Antibody Fv variants against a bacterial eL8/eL30/eS12/Gadd45 domain protein

The starting design was an antibody Fv that sat against a largely helical surface of its target, a bacterial ribosomal protein eL8/eL30/eS12/Gadd45 domain-containing protein. Every structure and binding effect described here was computed, not measured. Binder residues are marked HC (heavy chain) or LC (light chain) and numbered sequentially along each chain.

Target sequence: MSSEKNRRTANLLSICIKAGKTVRGFDSAVEAVRDGTACCVLTASDSSEKTVKEVGFYCGKFGIRHFRTELSKFDIGRLCGKETGVVAVTDKGFADGFERIISDGSQ

Starting design: VH: EVQLVQSGAEVKKPGESLKISCKGSGYTDDLYVIGWVRQMPGKGLEWMGDIMVDRNDPTYSEKFKVQVTISADKSISTAYLQWSSLKASDTAMYYCARADEEAAIENGFTFEYWGQGTLVTVSS VL: DIVMTQTPLSLSVTPGQPASISCRSSQSLVNSNGNTYVHWYLQKPGQSPQLLIYKNSNRYSGVPDRFSGSGSGTDFTLKISRVEAEDVGVYYCSQVDRNTLTFGQGTKVEIK

Structure prediction before any mutation:
């Protein structure tokens, strides 16, 4: 269950990073949310409660989707070269892909 | 329980500065927004902007972003609305309102709690 | 900017009769997350505004069940099934889109 979603999420994120459709880190992600370039924001499974709540708050305020992933900061760091708890996705197609993965097993 | 208490009514002349306040009590959440809403005499409600108090991070409507400054001091749970130079057209009732974390994240910026209003009169 | 247009601007109602207030947006109000952020407020005479309905159709805590909200796309409605004397005041719809909040111009409800 979580292992399969993690694999699919990590694979899609890898492709998204390679396409240049991400910004990483809390401040960069919030800036992308504010200026409308973010299509969704991902948070790591081991992001602090405060970080997750703050990301959720900005996303809610600006009408941007927020997905809590099962990927750790370490997992994300392997894909993008620096550990981070927050990644904004700047492409709608990729953001829709993350939404599908996360909602797929919830029914 | 949750209360927003605004500073008292003001009578000012054009060109004077003013800073009005909105002090909150009765809540424990770290994350909330205080919004400012103008109501000109006999007119409807206008959103001016708001502030995420925890981070002192304001957002302005385009109409008001060069007209006013919105700020907060989280240590005393207070938000402020400030003019550097008042005009007669600033005569209005000014409300503050609060959107809690759920109201902002889940409910799309719903103002659940309102202050009593501060009447600002600007006249020669 | 999204314009919210309310009709009617003034409404005189016999106590116990229904009332209906329309709010039309200049654009569809479906957020990217699928939600519709249309809210309704009441400002009673001499009072601050108060929240009635949030997210199109949800009654806020303590709001009587005679108030209901509905609508989709660009057309939204607030209904009061039986108007009471304490329902007098000005009703505002509002929308939130990309951190831009706009109110309708208000509908004044009076008892006939």
């Amino acid at each position: 269950m979580s292992s399969e979603k993690n694999r699919r999420t990590a694979n899609l994120l890898s492709i998204c990073i390679k396409a240049g459709k991400t910004v990483r880190g809390f401040d960069s992600a919030v800036e992308a949310v504010r200026d409308g370039t973010a299509c969704c924001v991902l948070t790591a499974s081991d992001s602090s409660e405060k970080t997750v709540k703050e990301v959720g708050f900005y996303c809610g305020k600006f009408g941007i989707r927020h997905f809590r992933t099962e990927l750790s900061k370490f997992d994300i760091g392997r894909l993008c070269g620096k550990e981070t708890g927050v990644v904004a996705v700047t492409d709608k197609g990729f953001a829709d892909g993350f939404e599908r993965i996360i909602s797929d097993g919830s029914q | 329980e949750v209360q927003l208490v605004q500073s008292g009514a003001e009578v000012k002349k054009p060109g004077e500065s003013l800073k009005i306040s909105c002090k909150g009590s009765g809540y424990t959440d770290d994350l909330y927004v205080i919004g400012w809403v103008r109501q000109m005499p006999g007119k409807g409600l206008e959103w001016m902007g708001d502030i995420m108090v925890d981070r002192n991070d304001p957002t302005y409507s385009e109409k008001f972003k060069v007209q006013v400054t919105i700020s907060a001091d989280k240590s005393i749970s207070t938000a402020y609305l400030q003019w550097s130079s008042l005009k007669a057209s600033d005569t209005a009732m000014y409300y503050c309102a609060r959107a809690d974390e759920e109201a902002a994240i889940e409910n799309g910026f719903t103002f659940e709690y309102w202050g009593q209003g501060t009447l600002v009169t600007v006249s020669s | 900017d999204i314009v919210m247009t309310q009709t009617p601007l003034s409404l005189s109602v016999t106590p116990g009769q229904p009332a209906s207030i329309s709010c039309r947006s200049s654009q569809s109000l479906v957020n990217s997350n699928g939600n519709t952020y249309v809210h309704w407020y009441l400002q009673k005479p001499g009072q601050s505004p108060q929240l009635l309905i949030y997210k199109n159709s949800n009654r806020y805590s303590g709001v009587p069940d005679r108030f209901s909200g509905s609508g989709s796309g660009t057309d939204f409605t607030l209904k009061i099934s039986r108007v009471e004397a304490e329902d007098v005041g000005v009703y505002y719809c509002s929308q939130v889109d990309r951190n831009t909040l706009t109110f309708g111009q208000g509908t004044k409800v009076e008892i006939k």

The heavy chain made most of the contacts. HC L31, V33, M52, A104 and I105 gathered around target F57, while target K61 formed a salt bridge with HC D50, donated a hydrogen bond to HC T59 and lay against HC F109 and LC N99. In CDR-H2, HC D54, R55 and D57 paired with the opposite charges of target K50, E54 and R34, respectively. CDR-L1 reached a target loop at G63.

The first step modified the binder through LC N31→Q, and its predicted affinity held steady. This CDR-L1 asparagine only grazed target G63, and glutamine, the same amide on a longer arm, did no more. The starting design remained the baseline.

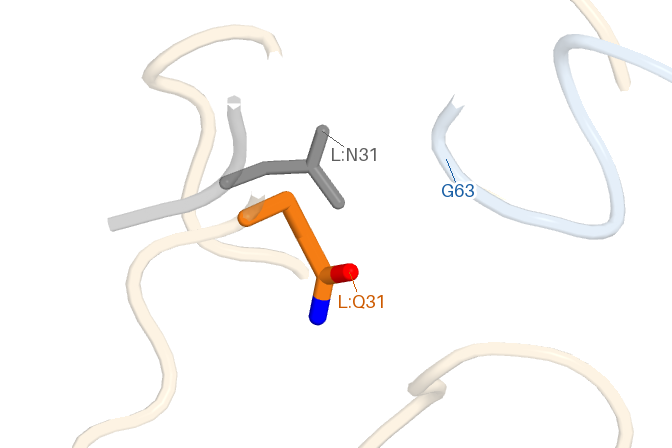
LC N31→Q beside target G63, with the old side chain in gray, the new one in orange and the target in blue. In every panel, a dashed line is a polar contact in that particular model; some don't hold up in repeat predictions, and the text doesn't count them.

The variant LC N33→Q gave predicted parity with the baseline. The longer CDR-L1 side chain rested against target R65, which asparagine had only brushed. HC M52 also gained contact with target E54, and HC T59 settled against target K61. The added contacts brought no clear benefit, and the mutation was not kept.

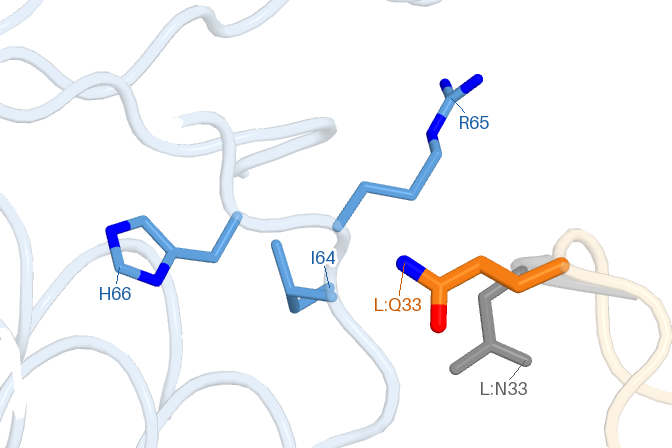
LC N33→Q with target I64, R65 and H66.

When HC D50→Q was introduced, predicted binding weakened. The CDR-H2 aspartate had formed a salt bridge with target K61, which a neutral amide cannot do. Loss of that charge pair was the likely cause, although the variant could not be placed reliably on the target. Aspartate was retained.

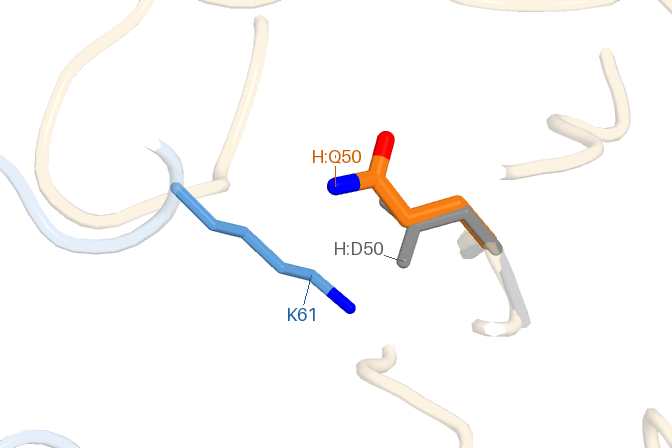
HC D50→Q laid onto the earlier design's pose, with target K61.

After HC R55→Y, the binder was expected to bind as before. Arginine had lain against target F26 and Y58 and paired with target E54, whereas tyrosine simply leaned on E54. Next door, HC D54 lost both its salt bridge to target K50 and its close approach to the like-charged target E54, and HC V33 gained contact with target K61. These changes may have offset one another, and the baseline stood.

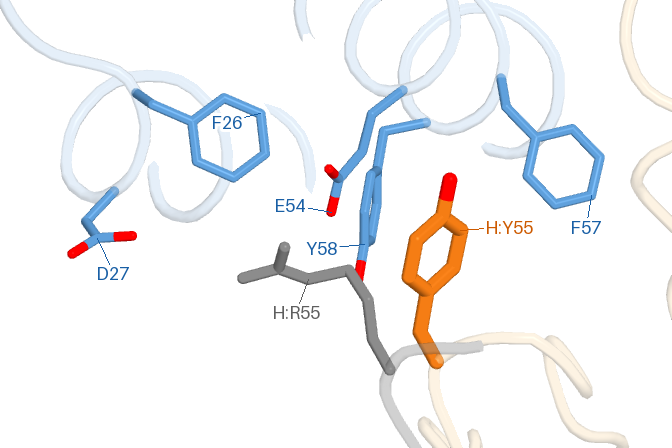
HC R55→Y with target F26, D27, E54, F57 and Y58.

With LC S32→T, the baseline was matched in predicted binding. Both residues carry a hydroxyl, and both hydrogen-bonded to the backbone of target G63. Elsewhere, HC M52 met target E54 and HC R55 gained a salt bridge to target D27, without evident advantage. Serine stayed.

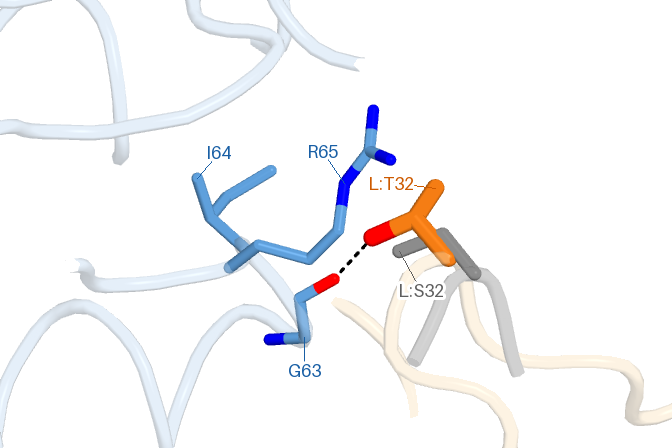
LC S32→T with target G63, I64 and R65.

The next step modified the binder through HC D54→N, and its predicted affinity rose. Aspartate had bridged to target K50 but also sat close to the negative charge of target E54. Asparagine, similar in size but neutral, gave up the salt bridge and hydrogen-bonded to E54. Replacing a repulsion with a hydrogen bond apparently outweighed the lost ion pair. This variant became the baseline.

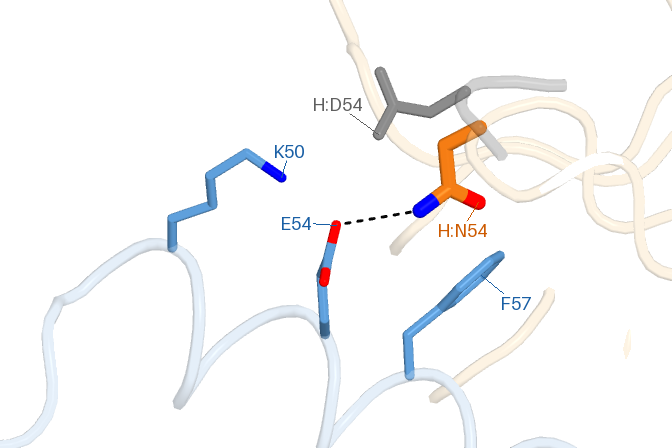
HC D54→N with target K50, E54 and F57.

The variant HC L31→Y showed a loss of predicted affinity against the new baseline. The CDR-H1 leucine had fitted against target K53, E54 and F57. Tyrosine kept those contacts and reached target K50, while HC M52 and R55 gained packing against target E54. The contacts did not explain the loss, and leucine was retained.

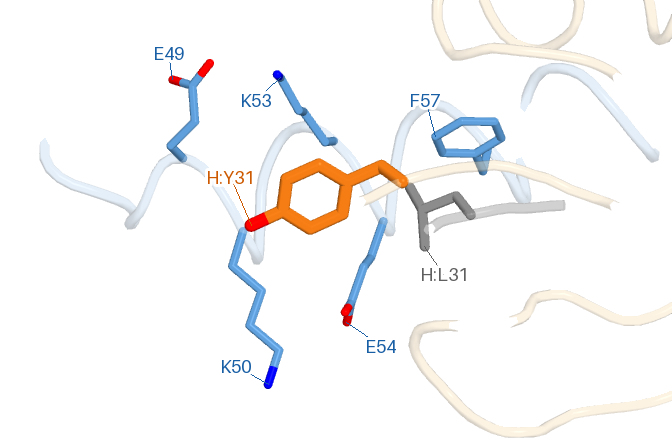
HC L31→Y with target E49, K50, K53, E54 and F57.

When HC M52→W was introduced, predicted binding weakened sharply. In the baseline, this CDR-H2 methionine nestled against target F57, Y58 and K61, at the heart of the site. No dependable bound arrangement emerged for tryptophan. Its large, rigid ring plausibly did not fit where a flexible chain had, and the mutation was dropped.

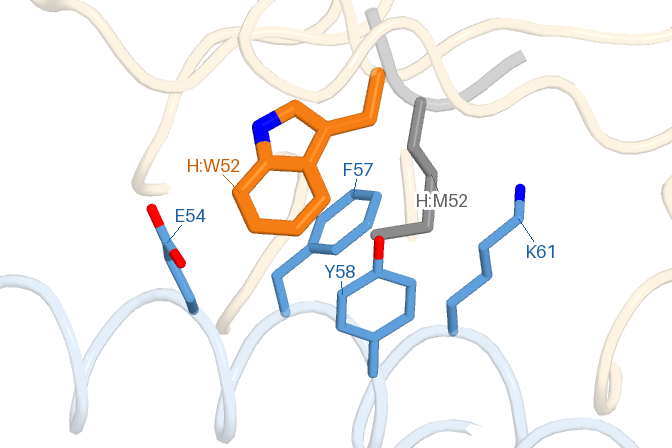
HC M52→W with target E54, F57, Y58 and K61.

After HC R55→K, the binder was predicted to bind more loosely. Lysine preserved the salt bridge with target E54 but lost arginine's contact with target F26 and brought its positive charge near target K50. The hydrogen bond from HC N54 to target E54 also disappeared. Because uncharged tyrosine had been tolerated, albeit before HC N54 was present, the penalty may have come from the placement of lysine's charge and the disturbance of its neighbor. Arginine stayed.

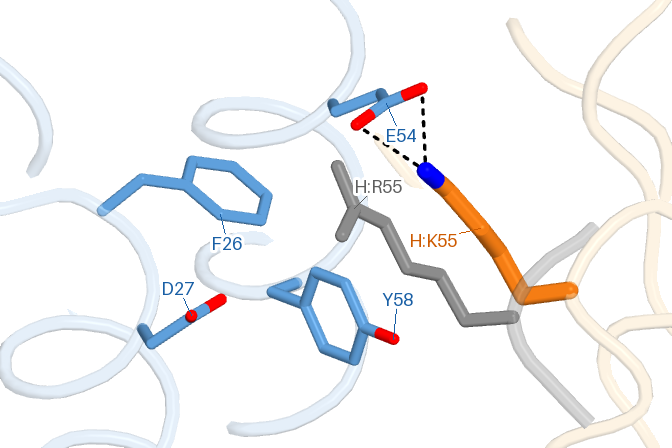
HC R55→K with target F26, D27, E54 and Y58.

With HC D50→Q, now made in the design carrying HC N54, the baseline remained by far the better predicted binder. The mutation again removed the charged partner of target K61, and again the binding geometry was uncertain. Losses in both backgrounds suggested that this salt bridge anchored the interface.

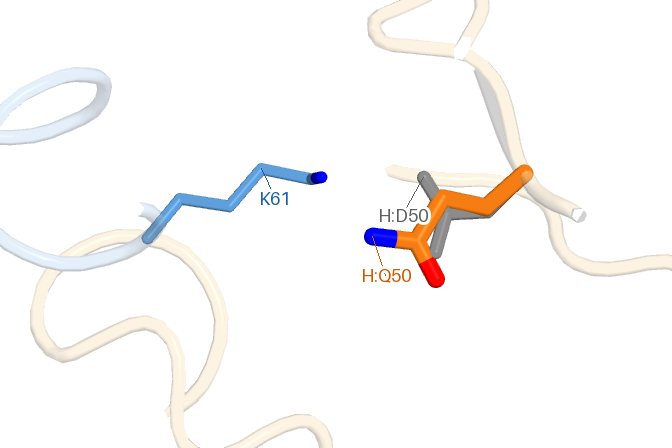
HC D50→Q superimposed on the baseline's pose, beside target K61.

The binder was next modified through HC M52→I, and its computed affinity rose. Isoleucine touched target F57, Y58 and K61, as methionine had. Around target K61, LC N99 gained a hydrogen bond and HC F109 lost contact. Taken with the tryptophan result, this suggested that a compact, branched hydrophobic residue suited the space, though the contacts alone did not establish why. The mutation was carried forward.

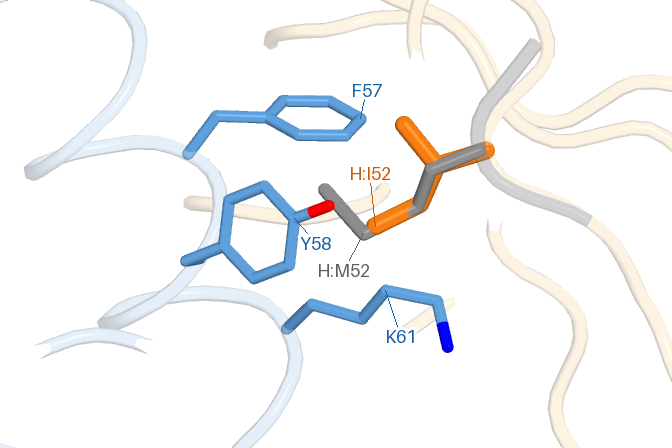
HC M52→I with target F57, Y58 and K61.

The variant LC N99→G gave a gain in predicted affinity. The CDR-L3 asparagine had hydrogen-bonded to target K61 and rested on target K61 and F62. Glycine instead formed a hydrogen bond between its own backbone and that of K61. HC F109 regained contact with that lysine, although HC R55 now lay near the like charge of target K50. Removing the side chain may have let the loop approach in a more favorable conformation. This variant became the baseline.

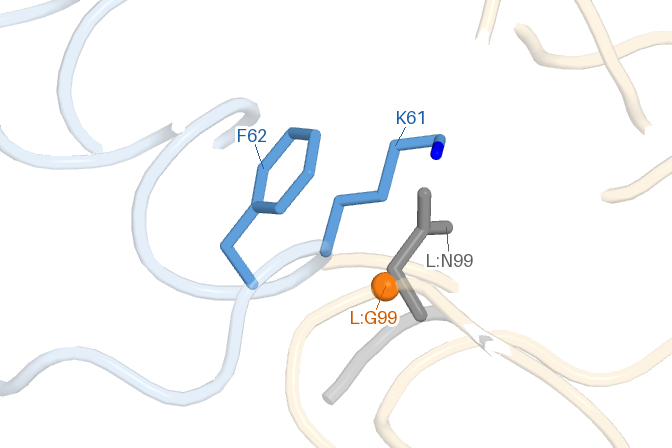
LC N99→G with target K61 and F62.

After HC A104→D, the binder was expected to bind less tightly. Both residues at this CDR-H3 position contacted target F57, and the variant even relieved the close approach of HC R55 to target K50. A likely cost was the partial loss of water around a carboxylate held against a nonpolar ring, with no salt bridge in return. Alanine was retained.

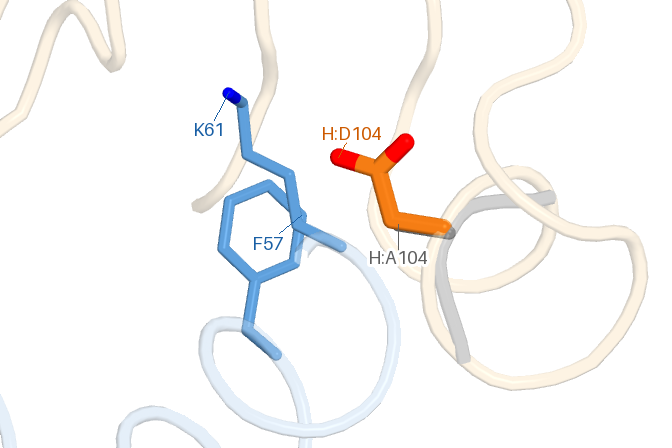
HC A104→D with target F57 and K61.

With LC S32→Y, the baseline was equaled in modelled binding. Serine by then only skimmed target G63 and R65, whereas tyrosine spread across target G63, I64 and R65. As at LC N33, fuller contact with this loop made no clear difference, and the mutation was not adopted.

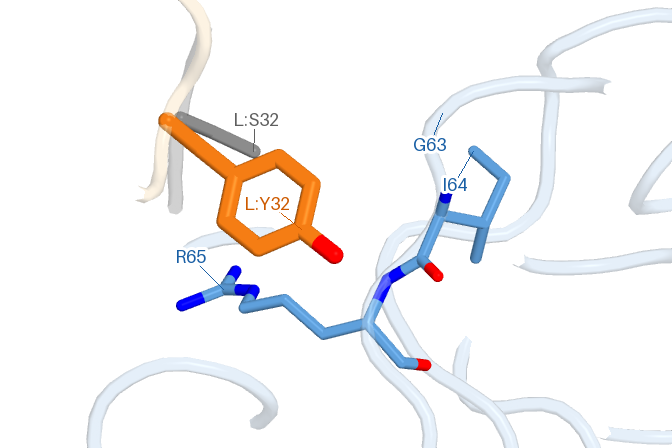
LC S32→Y with target G63, I64 and R65.

The best design of the series carried HC M52→I/HC D54→N/LC N99→G. It ranked far above the start in predicted binding, and its interface was modelled with confidence.

Final design: VH: EVQLVQSGAEVKKPGESLKISCKGSGYTDDLYVIGWVRQMPGKGLEWMGDIIVNRNDPTYSEKFKVQVTISADKSISTAYLQWSSLKASDTAMYYCARADEEAAIENGFTFEYWGQGTLVTVSS VL: DIVMTQTPLSLSVTPGQPASISCRSSQSLVNSNGNTYVHWYLQKPGQSPQLLIYKNSNRYSGVPDRFSGSGSGTDFTLKISRVEAEDVGVYYCSQVDRGTLTFGQGTKVEIK

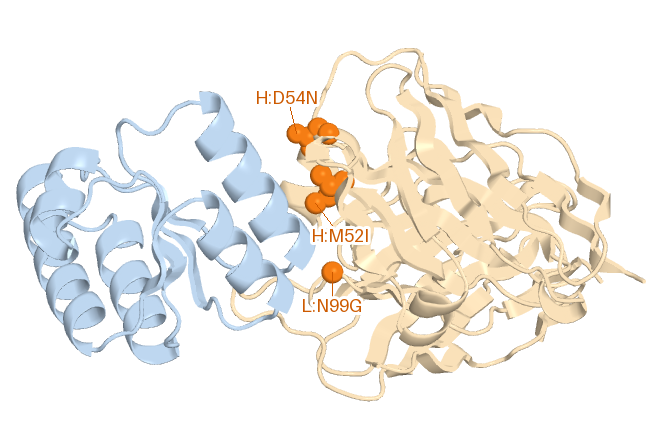
The whole final complex, with the target in pale blue, the binder in pale orange and the side chains that differ from the start as orange spheres.

Overall, the predictions favored a binder built around target F57 and K61. Target F57 was best met by small or medium aliphatic side chains, as in HC L31, V33, I52, A104 and I105. Target K61 called for a negative charge at HC 50 and a backbone hydrogen bond from glycine at LC 99, with HC T59 and F109 alongside. Near target E54, a neutral amide was preferred at HC 54, and arginine over lysine at HC 55. Salt bridges from HC D57 to target R34 and from HC E101 to target K53 also featured in the final interface, but were not tested by mutation.

The predictions disfavored tyrosine at HC 31, tryptophan at HC 52, loss of the charge at HC 50, and an acid at HC 54 or HC 104. They were indifferent to the changes tried at LC 31 to 33, which suggests that fit and charge placement on the helical surface mattered more than added contact with the neighboring loop.